The target was a DUF892 family protein from Saccharopolyspora.

Target sequence: MTFTRTMRRLHRTEAAFALSLEQLAERHRAEAEVHHVAKDLAPWSRRHLHDLSSDARQHGLRLARRPGLTAKARVHLARLAADASDRRLPESLKLVADLRRAYLHATEVNLCWEMVGQRAQAIEDAALVDTAAVTRTEVVRQRQWLDSMIKTLTPQALAS

Starting binder sequence: MPLSYLSPRSRKAFYRALEALRARFRETGKPPSYLQREEVARRVNLFADDPEIQDLADEVLRQ

Predicted complex (target, then binder):
């Protein structure tokens, strides 16, 4: 049960992360690095969903290859809550808040892939071990970039 | 090995951000702080296999 739950959670979180990176890119077009890099990183997460769907089938678990309507609805509701929470923030702090939310998604995704990889090792699923290791490498790069942007932008945003 | 594609536009935006840092450090005459050096090193990891970006980052850090 824990393995199936972890794979479902990973699928849900990768979908949310992909959609949040797309939102980040589109909401902050004036920040060229944020716009272009987030736009490039979202397809990495969409591919992670595709790969997870393929691996899940071999464990009798049907997961969508792309973000579905439920995932889009969940992200839409989360966006409404974020907009309400950040309503009075200046644009620079709204950007940092959006980056922080994306970073938290990346952290959850990274942890879920680590847990899936540990279970795959325990049941000797070498293909899934390899998928988890390779995929985590990309998630670590996504998260490191988000961390760097937060640290770069926060001193300026808090000074204003 | 999955493709970790980064577009020419992302590369250009990042390269321009590094050029802006170099210009700022040259204008102030002050070397980058420890935290600024750490941030540059962390950011260039996304472009670790790009020698032109690595060379510019090294130049920025040599101030």
């Amino acid at each position: 049960m824990t393995f199936t739950r972890t794979m479902r959670r990973l699928h849900r979180t990768e979908a949310a992360f992909a959609l949040s990176l797309e939102q980040l890119a589109e909401r902050h077009r004036a920040e060229a690095e944020v716009h272009h890099v987030a736009k490039d990183l979202a397809p990495w997460s969409r591919r992670h969903l595709h790969d997870l769907s393929s691996d899940a089938r071999q464990h009798g678990l049907r997961l969508a290859r792309r973000p579905g309507l439920t995932a889009k609805a969940r992200v839409h509701l989360a966006r409404l809550a974020a907009d309400a929470s950040d309503r009075r923030l200046p644009e620079s702090l709204k950007l940092v808040a959006d980056l922080r939310r994306a970073y938290l998604h990346a952290t959850e995704v990274n942890l879920c892939w680590e847990m899936v990889g540990q279970r795959a090792q325990a049941i000797e699923d070498a293909a899934l071990v390899d998928t988890a290791a390779v995929t985590r490498t990309e998630v670590v790069r996504q998260r490191q970039w988000l961390d760097s942007m937060i640290k770069t932008l926060t001193p300026q945003a808090l000074a204003s | 090995m999955p493709l970790s594609y980064l577009s020419p536009r992302s590369r250009k935006a990042f390269y321009r951000a590094l050029e802006a840092l170099r210009a700022r450090f040259r204008e102030t005459g002050k070397p980058p702080s420890y935290l600024q050096r750490e941030e540059v090193a962390r950011r260039v990891n996304l472009f670790a296999d790009d020698p032109e970006i690595q060379d510019l980052a090294d130049e920025v850090l040599r101030q």

All structures and effects on binding described here were computed, not measured.

The first step made L6A+S10R+L46Q on the binder, and predicted affinity decreased sharply relative to the starting design, which remained the template. No reliable pose emerged. Originally, the binder's Leu6 lay against target Trp44 and its Leu46 against target Trp145, while its Ser10 hydrogen-bonded to target Asp40 and the backbone of His36 and Val37. Arginine may have been too large for that close fit, and both leucine replacements gave up hydrophobic surface.

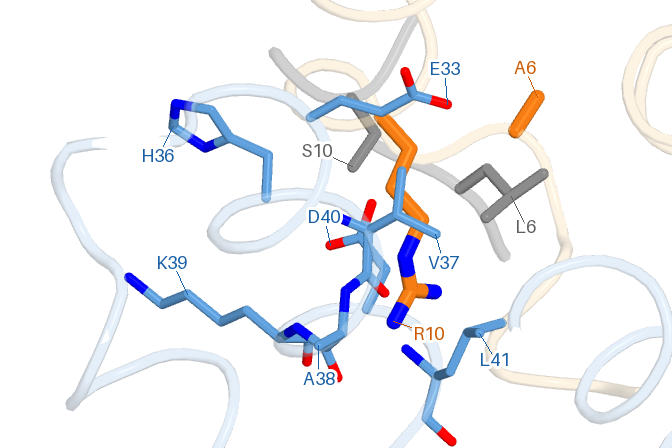
S10R and L6A laid onto the template's pose near target His36, Val37 and Asp40, with old side chains gray, new ones orange and target residues blue. Dashes in these pictures mark polar contacts in a single prediction; only those that persist from model to model count as bonds in the text.

Where M1I+Y5K+R24T was made, predicted affinity fell steeply, and the binder could not be placed with confidence. Its Met1 and Arg24 had only grazed target Val134 and Gln156, whereas its Tyr5 had made a backbone hydrogen bond to target Trp44. Lysine has the same backbone groups, so these contacts did not readily explain the loss.

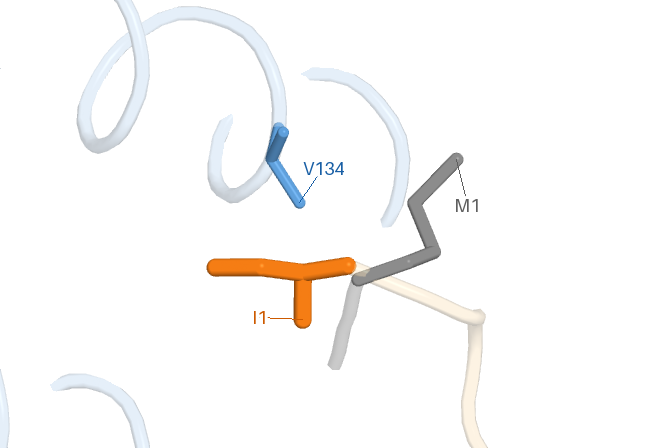
M1I beside target Val134.

With R24Y+R43D+L46D installed, the design was predicted to be a far inferior binder, again without a dependable pose. The binder's Arg43 had formed a salt bridge with target Glu33, which an aspartate would be expected to repel. Binder Asp46 would also have put a charge where leucine had covered target Trp145. Either could have been costly.

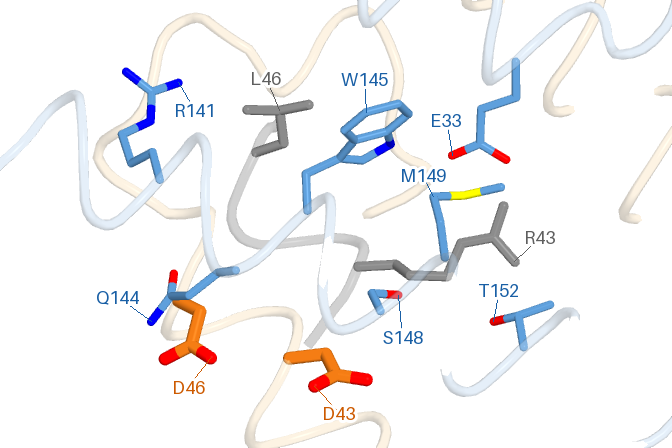
R43D and L46D laid onto the template's pose near target Glu33, Arg141 and Trp145.

The L3G+E39Q+L46F variant's predicted affinity rose far above the template's, and it became the new template. Binder Phe46 kept the backbone hydrogen bond to target Arg141 and spread its ring across Arg141, Gln144 and Trp145, where leucine had packed only against the tryptophan. Binder Glu39 had rested against target Lys151; Gln39 hydrogen-bonded to that residue's backbone and lay against target Thr152.

These gains plausibly outweighed several losses. Binder Gly3 lacked the backbone bond Leu3 had made to target Arg47, binder Ser4 lost its bonds to target Glu138 and Arg141, and binder Arg42 lost its salt bridge to target Asp147. No single change could be credited.

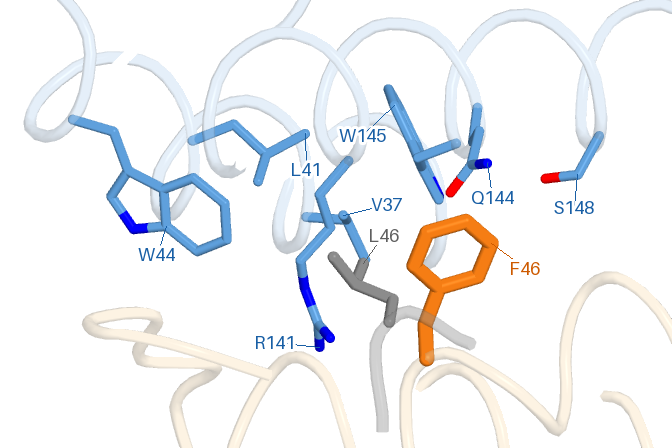
L46F among target Arg141, Gln144 and Trp145.

Predicted binding with S4I+R42A+F46M held about level, and the template was kept. Binder Met46 still covered target Arg141 and Trp145, though it lost the Gln144 contact and the backbone bond. Binder Ala42 sat against target Ser148 and removed a positive charge from beside target Lys151, which may have compensated. Binder Ile4 only brushed target Trp44, against which serine had packed.

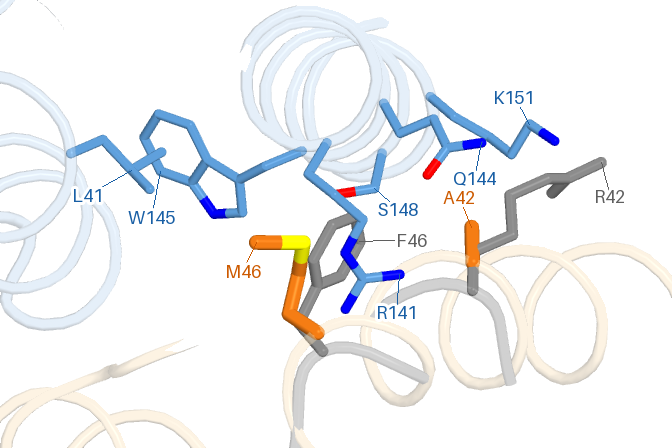
F46M and R42A near target Arg141, Trp145, Ser148 and Lys151.

The next step made S4G+R9G+E27A, and predicted affinity increased, so this variant became the template. Binder Gly4 exchanged serine's packing on target Trp44 for a backbone hydrogen bond to target Glu138, perhaps helped by glycine's flexibility. Binder Gly9 gave up most of arginine's contact with target His36 but removed a like charge near target Lys39. Position 27 of the binder had no lasting contact either way. In this template, binder Arg42 was again paired with target Asp147.

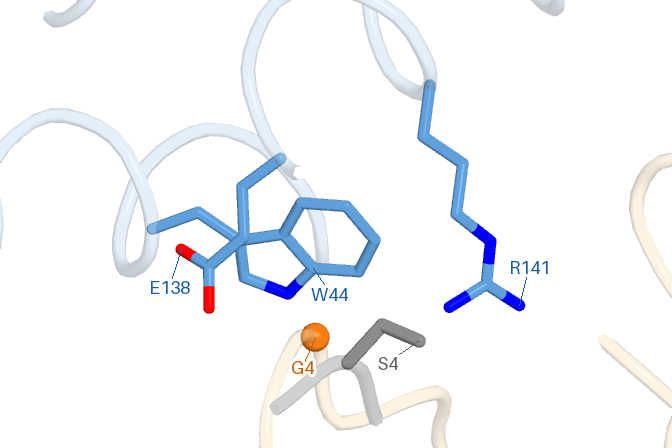
S4G near target Trp44, Glu138 and Arg141.

Where P8E+R42I+N45D was made, predicted affinity dropped. Binder Ile42 lay against target Gln144 and Ser148 but could not replace the salt bridge to Asp147. Binder Asp45 hardly reached target Arg141, and position 8 stayed off the target. The binder's Tyr5 and Leu6 also lost their hold on target Trp44. A new salt bridge from binder Glu38 to target Lys151 apparently did not make up the difference.

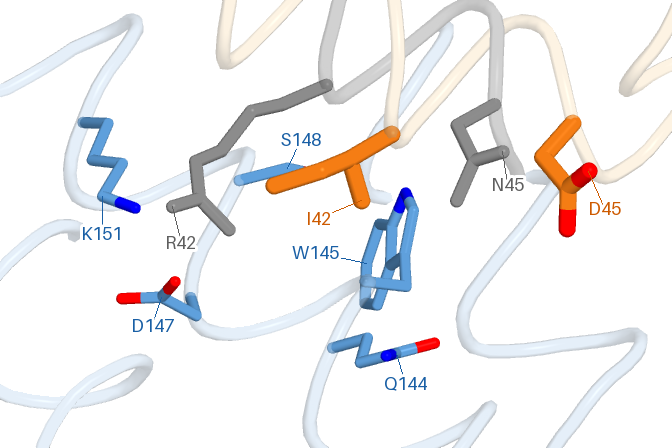
R42I and N45D near target Gln144, Asp147 and Ser148.

With L6M+L35N+N45D installed, the design was predicted to be a roughly equivalent binder, and the template stayed. Binder Met6 settled against target Val37 and Asp40 instead of Trp44, and binder Tyr5 lost its bond to that tryptophan. Binder Asn35 traded leucine's packing on target Pro155 for a hydrogen bond to the Lys151 backbone, while binder Gln39 switched its bond to target Ser148. Binder Asp45 remained marginal. The new contacts seemed to balance those lost.

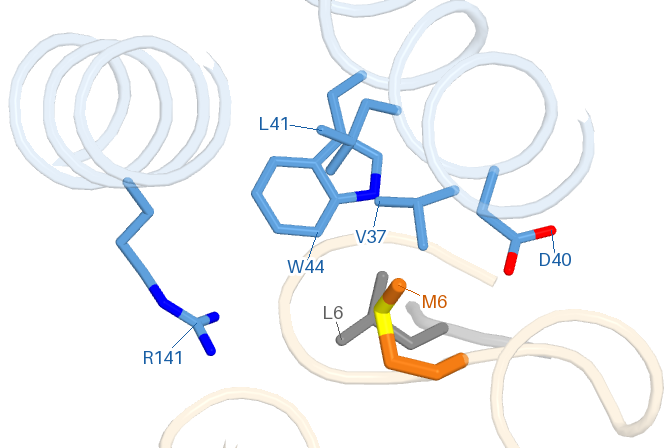
L6M near target Val37, Asp40 and Trp44.

The L21A+F25Y+N45D variant's predicted affinity sank far below the template's. Binder positions 21 and 25 made no lasting target contact before or after, and Asp45, tolerated in the previous step, merely grazed target Arg141. Yet the binder's Tyr5 and Leu6 left target Trp44, and its Leu35 left target Pro155. The changes in the first helix may have disturbed the binder's own packing, although the contacts could not establish this.

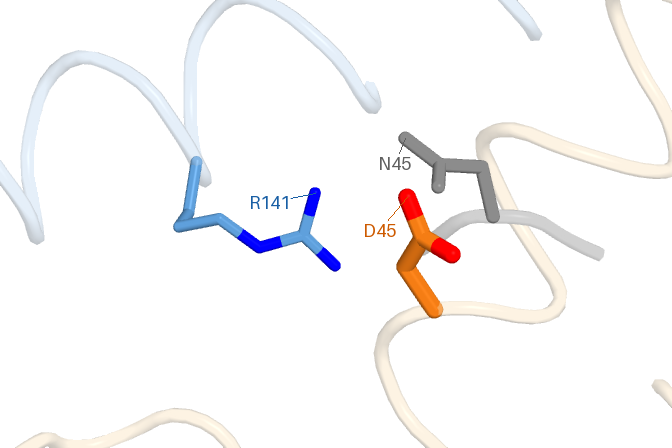
N45D beside target Arg141.

Predicted binding with L6V+S10T+F47H worsened greatly. The shorter binder Val6 lost leucine's packing on target Trp44. Binder Thr10 kept the bonds to target Asp40 and the His36 backbone, but lost the one to Val37 and leaned against Trp145 instead, suggesting that even an extra methyl group altered the fit. Binder position 47 stayed peripheral, its faint contact moving from target Val37 to Trp145.

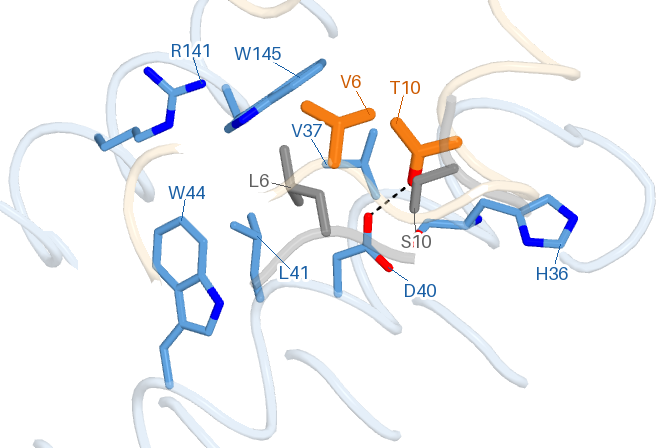
S10T and L6V near target His36, Val37, Asp40 and Trp44.

The following step made Y5W+S10E+L35M; predicted affinity decreased sharply, and no trustworthy pose was found. Binder Glu10 would have brought a longer, negative side chain up to target Asp40, where serine had hydrogen-bonded. That was a plausible cause, but the binder's Tyr5 by target Trp44 and its Leu35 on target Pro155 were replaced at the same time.

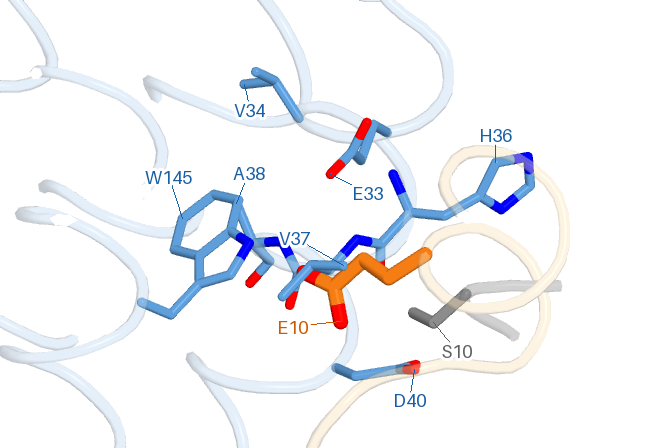
S10E laid onto the template's pose near target His36, Val37 and Asp40.

Where Y5D+G9E+R42V was made, predicted affinity fell a long way. Binder Val42 touched target Gln144 and Ser148, much as isoleucine had, with no salt bridge to Asp147. Binder Asp5 lay against target Trp44 in place of tyrosine's backbone bond, and binder Leu6 moved from that ring to target Asp40. Binder Glu9 made fuller contact with target His36 than glycine had, evidently too little to compensate.

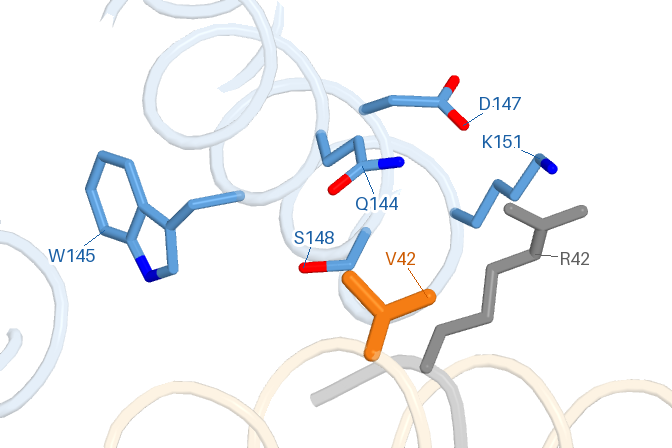
R42V near target Gln144, Asp147 and Ser148.

With G4I+Q39N+R42W installed, the design was predicted to be a much weaker binder. Binder Ile4 packed against target Trp44 and Arg141 but lost glycine's bond to Glu138. The shorter binder Asn39 bonded to target Thr152 instead of the Lys151 backbone. Binder Trp42 bonded to target Gln144 and covered Trp145 and Ser148, but gave up the Asp147 salt bridge. The added bulk appeared to be a poor trade for the template's polar contacts.

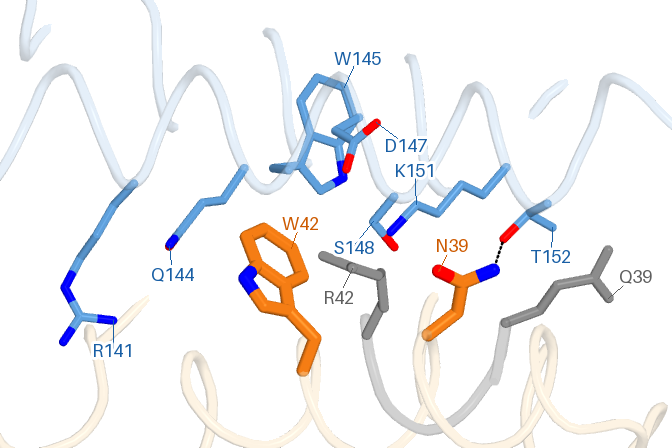
R42W and Q39N near target Gln144, Asp147, Lys151 and Thr152.

The G3W+Y5M+F14D variant's predicted affinity sank well below the template's, by a large margin and with no confident placement. Binder Phe14 had lain against target Glu33, so aspartate would have brought like charges together. Binder Trp3 added bulk where glycine had just skimmed target Glu138 and Arg141, and Met5 replaced the tyrosine bonded to target Trp44. Their separate effects could not be resolved.

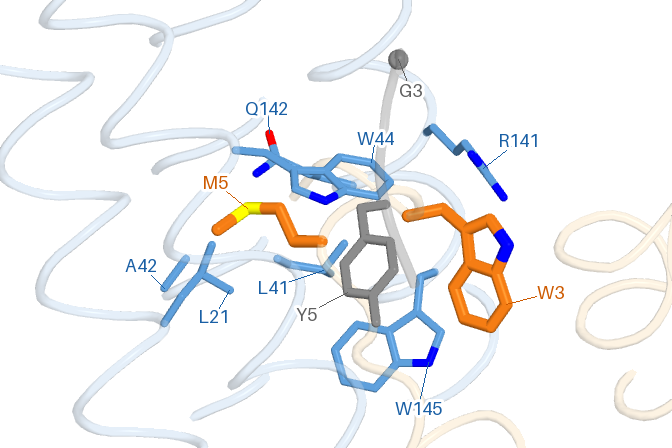
G3W and Y5M laid onto the template's pose near target Trp44, Arg141 and Trp145.

Predicted binding with G9E+L35D+R42V worsened. As before, binder Glu9 lay against target His36, and binder Val42 met target Gln144 and Ser148 without pairing with Asp147. Binder Asp35 lost leucine's hydrophobic contact with target Pro155 and found no replacement. The drop was smaller than when G9E+R42V accompanied Y5D, suggesting that aspartate cost more at binder position 5 than at 35.

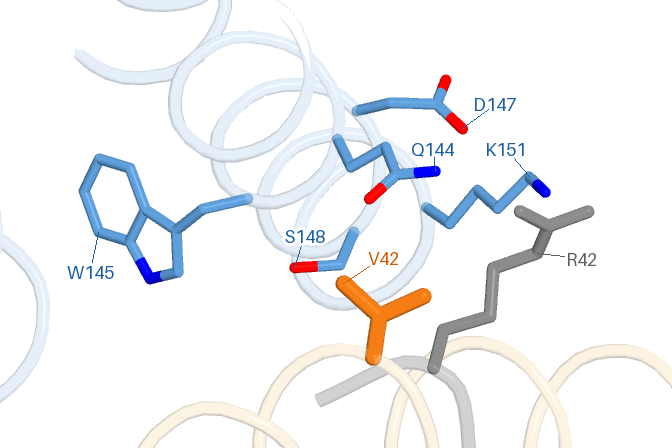
R42V beside target Gln144, Asp147, Ser148 and Lys151.

Another step made G9N+R42W+F46Y, and predicted affinity decreased greatly. Binder Tyr46 stayed against target Arg141 and Trp145 but lost the backbone bond and the packing that phenylalanine made on Val37 in this template; its hydroxyl may have suited that nonpolar spot poorly. Binder Trp42 covered target Trp145, Ser148 and Met149 at the expense of the Asp147 salt bridge. Binder Asn9 rested against target His36.

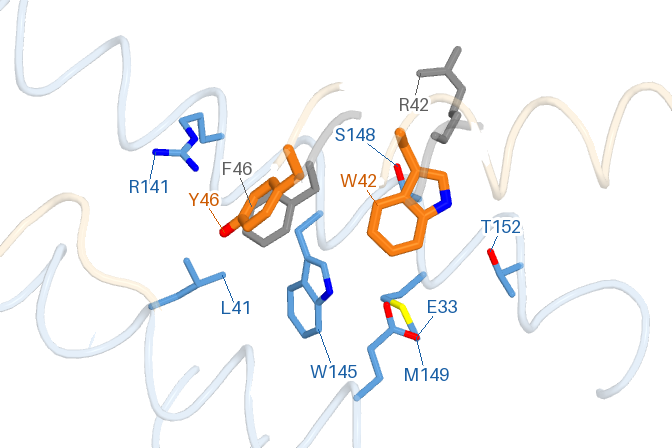
F46Y and R42W near target Arg141, Trp145, Ser148 and Met149.

Where R42M+R43H+F46M was made, predicted affinity fell steeply. Binder Met42 only packed against target Asp147 and Ser148, and binder His43 reduced the salt bridge with target Glu33 to a hydrogen bond. Binder Met46 kept its contacts with target Arg141 and Trp145 but lost Val37. Since F46M had been tolerated in an earlier combination, losing both salt bridges was the likelier cause.

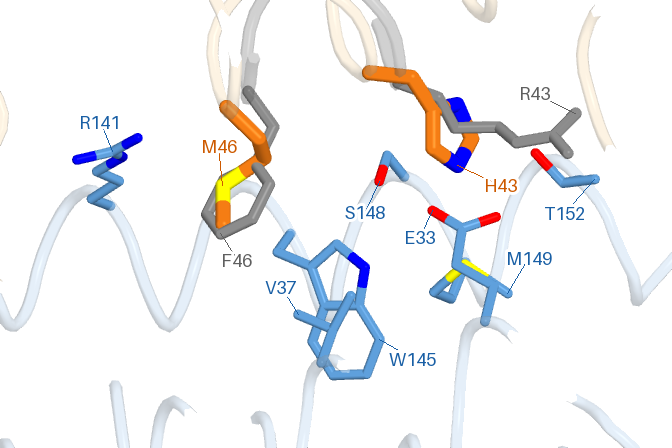
F46M and R43H near target Glu33, Val37, Arg141 and Trp145.

With G3L+G4S+Q39M installed, the design was predicted to be a far poorer binder. The loop regained its starting residues: binder Leu3 lay against target Arg141, but Ser4 made no lasting contact, and the bond to target Glu138 was gone. The binder's Tyr5 and Leu6 also came off target Trp44. Binder Met39 packed against target Ser148 and Lys151 but had no amide to bond to the Lys151 backbone. Both regions may have contributed.

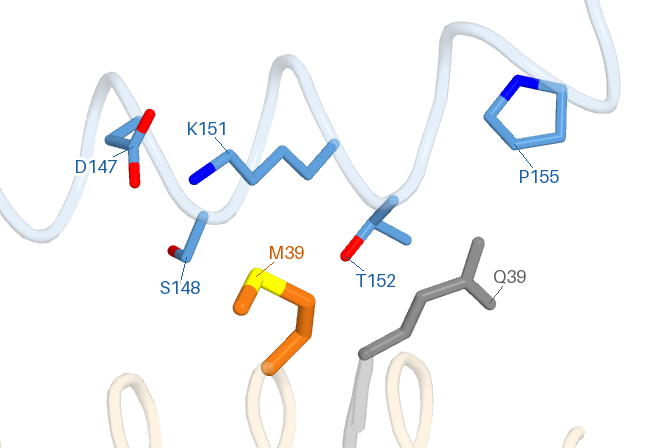
Q39M near target Ser148, Lys151 and Thr152.

The best design was the template from the sixth step, carrying L3G+S4G+R9G+E27A+E39Q+L46F. It was predicted to bind far better than the starting design, with a confidently modelled interface.

Final binder sequence: MPGGYLSPGSRKAFYRALEALRARFRATGKPPSYLQREQVARRVNFFADDPEIQDLADEVLRQ

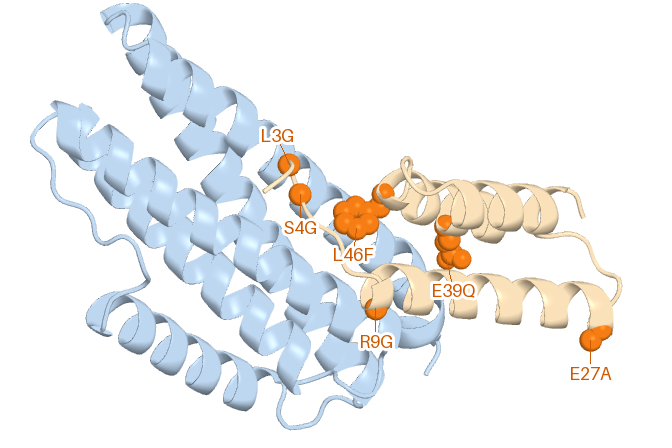
The whole final complex, with the target pale blue, the binder pale orange and side chains that differ from the start as orange spheres.

The predictions favored a binder that met this helical surface with its N-terminal loop and two helices, though changes always came in groups and each preference was therefore an inference. In the loop, they favored glycine at positions 3 and 4, with the Gly4 backbone bonded to target Glu138, followed by Tyr5 and Leu6 at target Trp44. Methionine was tolerated at 6, whereas alanine and valine appeared only in much weaker predictions. In the first helix, the binder's Ser7 and Ser10 bonded to target Asp40, and the small, polar Ser10 also reached the His36 and Val37 backbone. Binder Ala13 and Phe14 lay against target Ala32 and Glu33.

In the second helix, the predictions favored a hydrophobic residue at 46, phenylalanine or possibly methionine, over target Arg141 and Trp145. They also favored glutamine at 39 for the target's Lys151 backbone, and arginines at 42 and 43 for target Asp147 and Glu33. Alanine at 42 was tolerated in a template that lacked that salt bridge, and position 35 accepted leucine or asparagine. They weighed against anything larger than serine at binder position 10, acidic residues facing target Glu33 or Asp40, polar groups at 46, bulky uncharged residues at 42, and changing Leu21 and Phe25 together, even though neither held on to the target.